Designing a nanobody against a SnoaL-like protein

The nanobody covers a mixed surface on its target, a SnoaL-like domain-containing protein: an acidic turn, an aromatic patch, and exposed prolines. Its CDR3 loop makes most of the contacts. Every structure and binding effect here is computed, and none is measured.

Target sequence: MTLNTPKTWDELPPTITTYLTAHEAKDAATAITVFAPDAVVTDEGHTYRGHDSISDWLCNAASEFSFTTEFVGATTPEAGGVDVVQHLEGDFPGGTADLHFRFTLDGALITRLVIEP

Starting nanobody: QVQLVESGGGLVQPGGSLRLSCAASGFLLLYADMYWVRQAPGKGPEWLSHMSALSDTTKYTDSVKGRFTISRDNAKNTLYLQMNSLKPDDTAVYYCVALSLSFPLRLYWGQGTQVTVSS

Predicted structure:
Amino acid sequence: MTLNTPKTWDELPPTITTYLTAHEAKDAATAITVFAPDAVVTDEGHTYRGHDSISDWLCNAASEFSFTTEFVGATTPEAGGVDVVQHLEGDFPGGTADLHFRFTLDGALITRLVIEP
Amino acid sequence: QVQLVESGGGLVQPGGSLRLSCAASGFLLLYADMYWVRQAPGKGPEWLSHMSALSDTTKYTDSVKGRFTISRDNAKNTLYLQMNSLKPDDTAVYYCVALSLSFPLRLYWGQGTQVTVSS
């Protein structure tokens, strides 16, 4: 498998699909289980370190908008990890957005997640 | 916690200029879609200008196009609105608004700054 090769949903590690599914369902209890205890999440430049901070971040999920999230694709960057792109469409200003979810795994656990446009 | 704090409003004569500032904390402006919105007494909000996340792409409503300029200083995490050729109809409270594009997808509003254009 070559670097930067596009991946389908079914080719993603189960850790990542568990996170993405739980996140969309606002299921923080399931979502936290796939993070390493010392994991770090960076979301739009704000950093959450460790399970307590990440759990609080996961529980702060309320949005004033109705929108859908659709898996677009994923790649494996040269630096390692998995870069997942999701497409958002809804009643927020602009109506559409693409987000990158950049995962670093150690075995079955996420050690780092970066979310950015 | 996300905060947006506007400043630079005030009283100005017709034809004058003002520069509004919006200092952001709790996130990086570069990663959000940013807007200037104004609300005049008795009227609904008017979405004036937009700067897209991660780019310098800008859009303006017709009423301010050519007179107002949105800009972003990433080093200061500050959004600006340069307002030239001000008219009495520009009198309003001006708000800096951020659309967070990640989790959660949400609008954040500043407290607003008053701009008054009169003789």

Residues are numbered sequentially along each chain, without antibody-specific numbering. Each round mutates the running best, initially the starting nanobody.

1. What happens when Y35F, S100D and F103Y are combined? The binder's Tyr35 rests on target Pro93, Ser100 hydrogen-bonds to Glu44, and Phe103 lies against His23, Trp57, Leu58 and Ala61. The variant ranks far lower, with no reliable pose. Aspartate may repel Glu44, but the three effects cannot be separated.

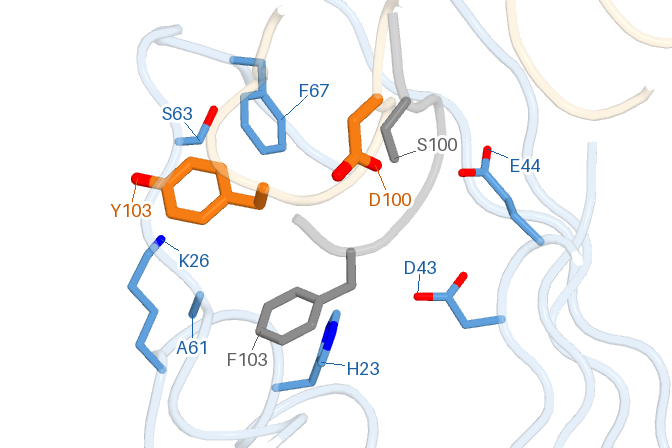
F103Y and S100D overlaid on the earlier pose near target His23, Asp43 and Glu44, with old side chains gray, new ones orange and target residues blue. Here and below, any dashes link polar atoms that lie close in one sampled model; the text goes by what most predictions agree on, which may be fewer bonds.

2. How do Y31F, F103L and L107F fare? Binder Tyr31 touches target Glu44, Glu116 and Pro117, and Phe103 sits by His23 and Trp57. Leu107 meets Glu64, Phe65 and Pro93, with a backbone hydrogen bond to Glu64. Together they are predicted to impair binding severely. The complex is uncertain, and no single mutation can be blamed.

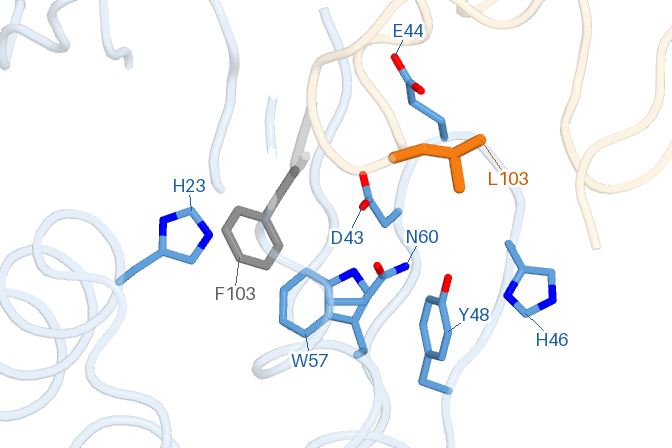
F103L overlaid on the earlier pose, near target His23 and Trp57.

3. What about L54I, S102V and L107M? Binder Leu54 touches target Pro117, Ser102 hydrogen-bonds to Asp43 and Glu44, and Leu107 lies against Phe65 and Pro93. This set comes out behind in the prediction and lacks a dependable pose. Valine removes a hydroxyl and adds bulk beside the acidic turn, which may contribute.

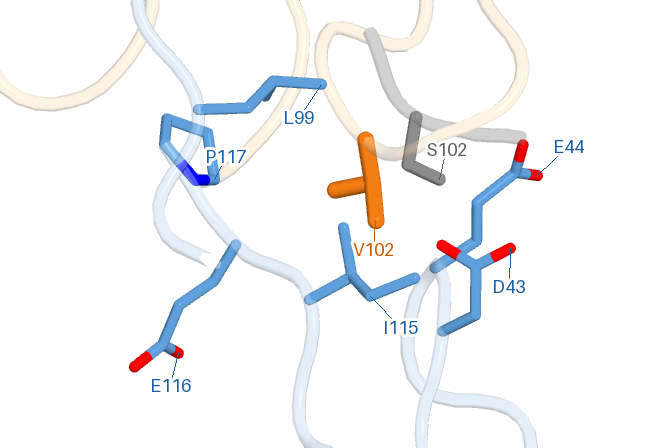
S102V beside target Asp43 and Glu44.

4. What does L107Y do alone? The binder's leucine nestles against target Glu64, Phe65 and Pro93. With tyrosine, the design ranks much lower. Its placement is unresolved, but a rigid ring may be too large for this spot.

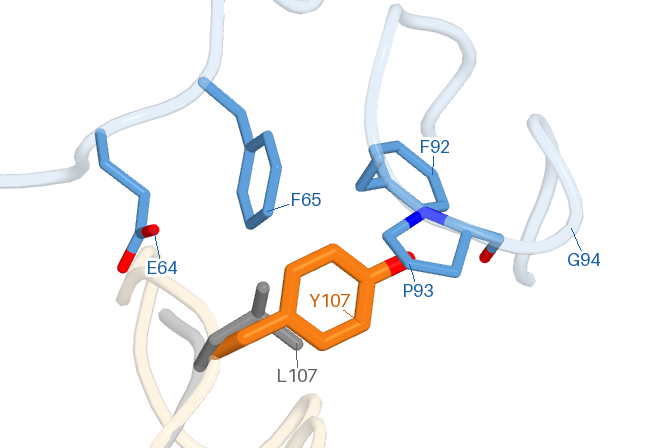
L107Y overlaid on the earlier pose, near target Glu64, Phe65 and Pro93.

5. Where do L54I, L99R and S100I lead? Binder Leu54 contacts target Pro117, binder Leu99 covers Phe92 and Pro93, and Ser100 bonds to Glu44. The prediction puts the trio far behind, without a trustworthy pose. Placing a charge on a nonpolar patch and losing a hydrogen bond are both plausible costs.

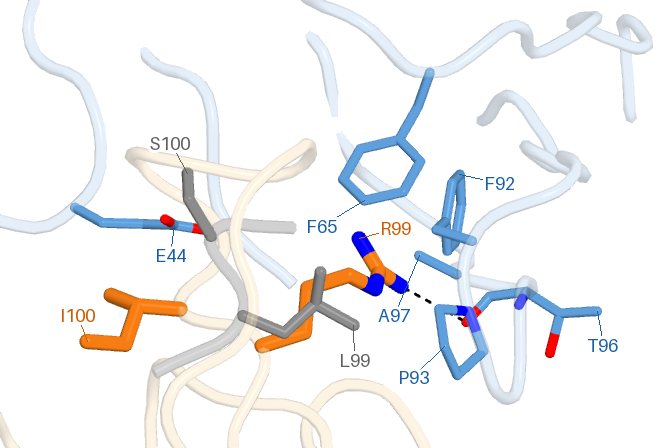
L99R and S100I near target Glu44, Phe92 and Pro93.

6. How does L28Y play out? Leu28, in the binder's CDR1, touches only target Gly45. The mutation is predicted to impair binding greatly, and the pose becomes uncertain. Such a modest contact does not explain so large an effect.

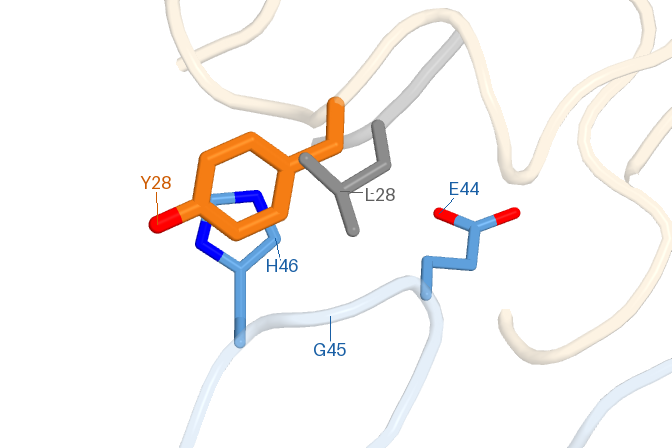
L28Y near target Glu44, Gly45 and His46.

7. What comes of S102G, P104M and L107V? Binder Ser102 bonds to target Asp43 and Glu44, Pro104 rests on Ala61, and Leu107 contacts Glu64, Phe65 and Pro93. The variant ranks higher and becomes the running best. Gly102 only grazes the target, while Met104 keeps Ala61 and forms backbone hydrogen bonds to Glu44 and Ser63. Val107 retains Phe65 and Pro93. Binder Phe103 gains a backbone bond to Asp43, while Leu101 and Leu105 lose theirs to Glu44 and Ser63, and Tyr31 leaves Glu44. A more flexible loop may be resettling, though no mutation earns the credit alone.

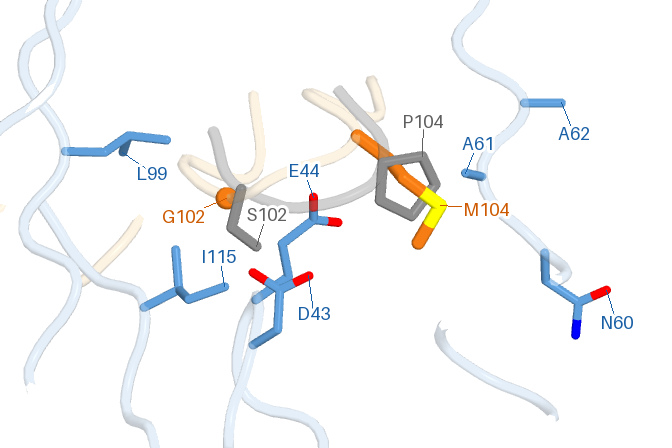
S102G and P104M near target Asp43, Glu44 and Ala61.

8. What is the effect of L54I by itself? Leu54, in the binder's CDR2, leans on target Pro117. The ranking is essentially unchanged, so leucine stays. Isoleucine makes the same contact, suggesting that either nonpolar shape serves.

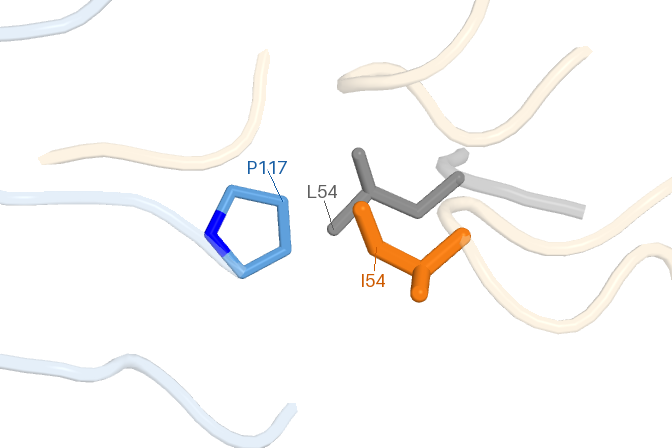
L54I beside target Pro117.

9. How does the design respond to L99I, G102I and M104N? Binder Leu99 covers target Phe92 and Pro93, Gly102 skims Asp43 and Glu44, and Met104 touches Ala61 while its backbone bonds to Glu44 and Ser63. The result comes out far behind in the prediction, with no credible pose. Crowding at 102 is one possible cause among the three changes.

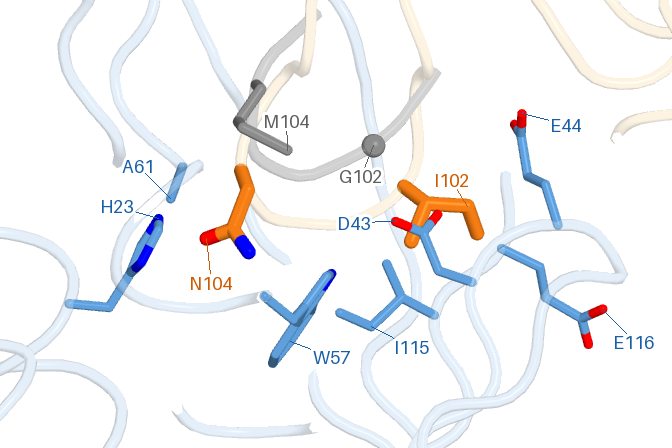
M104N and G102I near target Asp43, Glu44 and Ala61.

10. What does F103Y change? Binder Phe103 now touches target His23, with backbone bonds to Asp43 and Glu44. The variant ranks about level and is not kept. Tyrosine preserves those contacts and also reaches target Phe101, but its hydroxyl finds no hydrogen-bond partner on the target, which may explain the tie.

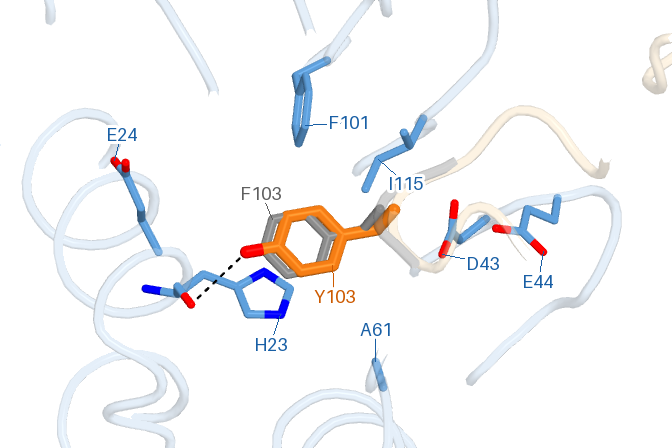
F103Y near target His23 and Phe101.

11. What follows from the reversion M104P? Binder Met104 contacts target Ala61 and makes backbone bonds to Glu44 and Ser63. Restoring proline is predicted to impair binding sharply, leaving the pose in doubt. Proline has no backbone NH and restricts the chain, so it probably suits the starting loop but not the rearranged one.

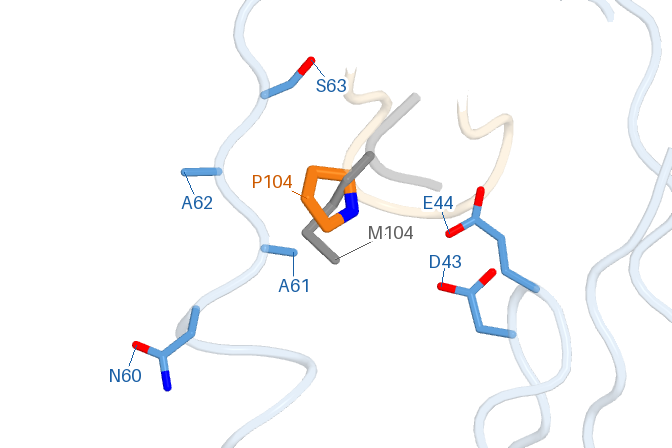
M104P near target Glu44, Ala61 and Ser63.

12. How does F103V compare? The binder's phenylalanine lies against target His23, its backbone held by Asp43 and Glu44. Valine comes out far ahead in the prediction and joins the running best. It keeps the backbone bonds and fits against target His23, Asp43, Trp57, Phe101 and Ile115. Binder Met104 now also touches Glu44, and Arg106 gains a backbone bond to it. A compact, branched side chain apparently seats more snugly here than either aromatic ring.

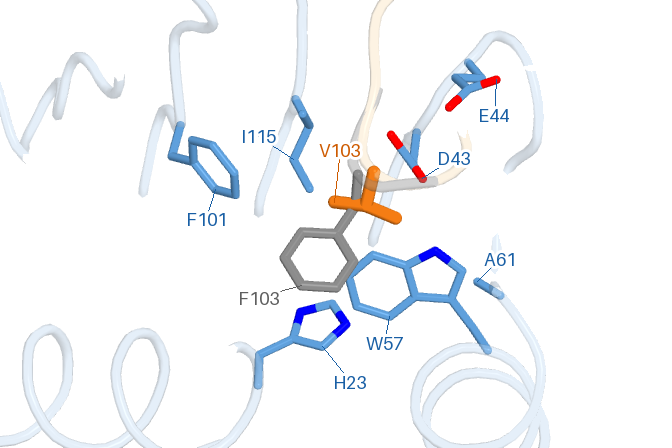
F103V among target His23, Asp43, Trp57, Phe101 and Ile115.

13. What happens with G102T? Binder Gly102 now makes a backbone hydrogen bond to target Glu44. Threonine ranks far lower, and the complex cannot be placed with confidence. This loop may need glycine's small size or its freedom to adopt unusual backbone angles.

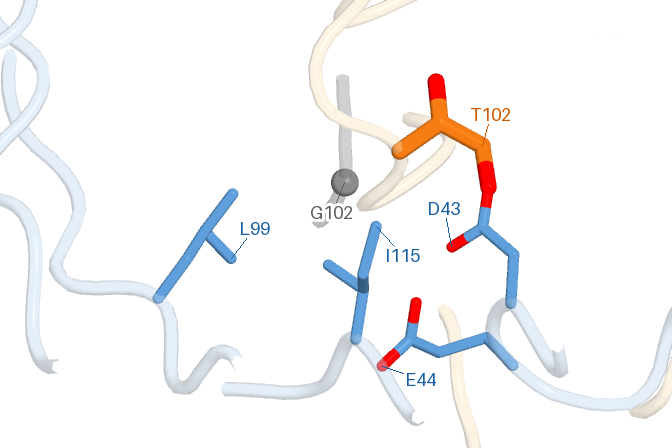
G102T near target Asp43 and Glu44.

14. What difference does S100R make? Binder Ser100 touches target Glu44 and hydrogen-bonds to it. The mutation is predicted to improve binding and is carried forward. Arginine lies along Glu44 and bonds to its backbone, although binder Val103 loses its own bond to that residue. Positive charge probably suits the acidic turn, even though no salt bridge is modelled.

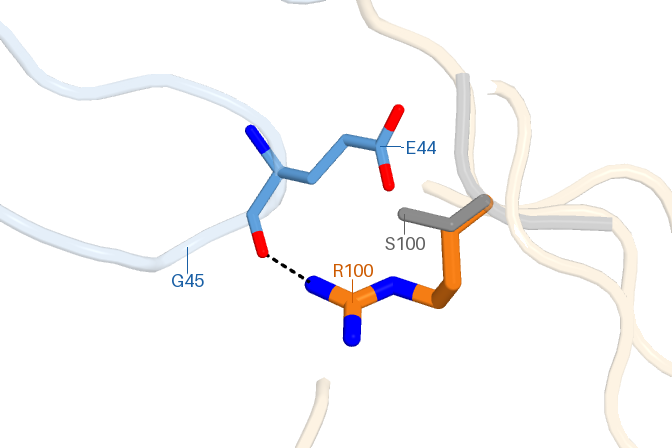
S100R beside target Glu44 and Gly45.

15. Where does G102N leave the design? Binder Gly102 holds target Glu44 through its backbone. The variant falls far behind in the prediction. Asparagine touches and hydrogen-bonds to Glu44, Arg100 trades its bond to the Glu44 backbone for a salt bridge, and binder Leu105 and Val107 gain backbone bonds to Ser63 and Glu64. However, binder Tyr35 loses its bond to Gly94, and binder Leu99 leaves Pro93. A side chain at 102 seems to shift the loop, at a cost the new polar contacts do not repay.

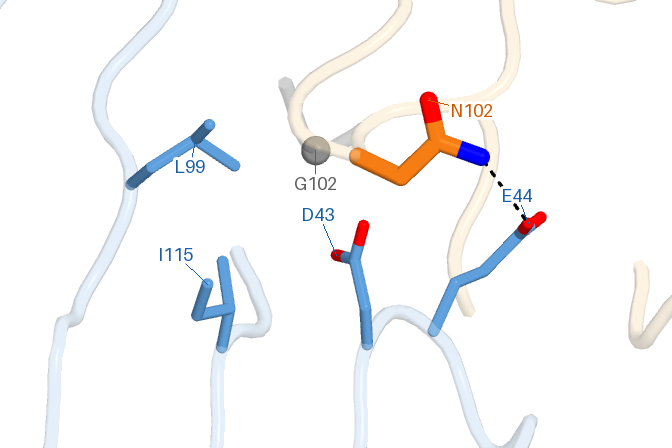
G102N near target Asp43 and Glu44.

16. How does Y35R fare? Binder Tyr35 rests on target Pro93 and hydrogen-bonds to the backbone of Pro93 and Gly94. Arginine ranks much lower, with no dependable pose, and is dropped. It can donate hydrogen bonds, but probably cannot replace a flat ring against proline.

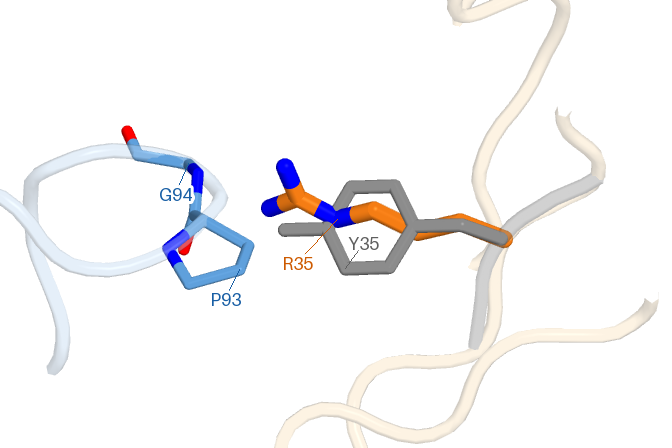
Y35R overlaid on the earlier pose, near target Pro93 and Gly94.

The best design overall comes from round 14 and carries S100R, S102G, F103V, P104M and L107V. It ranks far above the start, with a confidently predicted interface.

Final nanobody: QVQLVESGGGLVQPGGSLRLSCAASGFLLLYADMYWVRQAPGKGPEWLSHMSALSDTTKYTDSVKGRFTISRDNAKNTLYLQMNSLKPDDTAVYYCVALRLGVMLRVYWGQGTQVTVSS

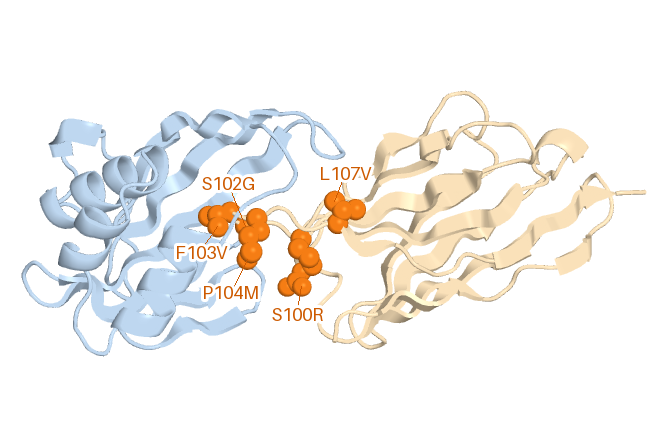
The final complex, with the target pale blue, the binder pale orange and side chains that differ from the start as orange spheres.

What does this target want from a binder? The predictions favor a CDR3 whose backbone, from 102 through 106, hydrogen-bonds to target Asp43, Glu44 and Ser63. That arrangement works best with glycine at 102, a non-proline residue such as methionine at 104, and arginine at 100 alongside Glu44. Compact valine at 103 suits the pocket by target His23, Trp57, Phe101 and Ile115.

Nonpolar contacts complete the modelled interface. Binder Tyr35, Trp47, Leu99 and Val107 surround target Pro93, and Leu105 meets Phe67, Leu88 and Phe92. Binder Tyr31, Ala53, Leu54 and Leu101 cover Pro117, with isoleucine serving equally at 54.

The predictions disfavor threonine or asparagine at 102, proline at 104 in the rearranged loop, and arginine at 35, as well as tyrosine at 28 or 107 in the starting design. They also caution against adding polar contacts at the expense of the hold on target Pro93 and Gly94.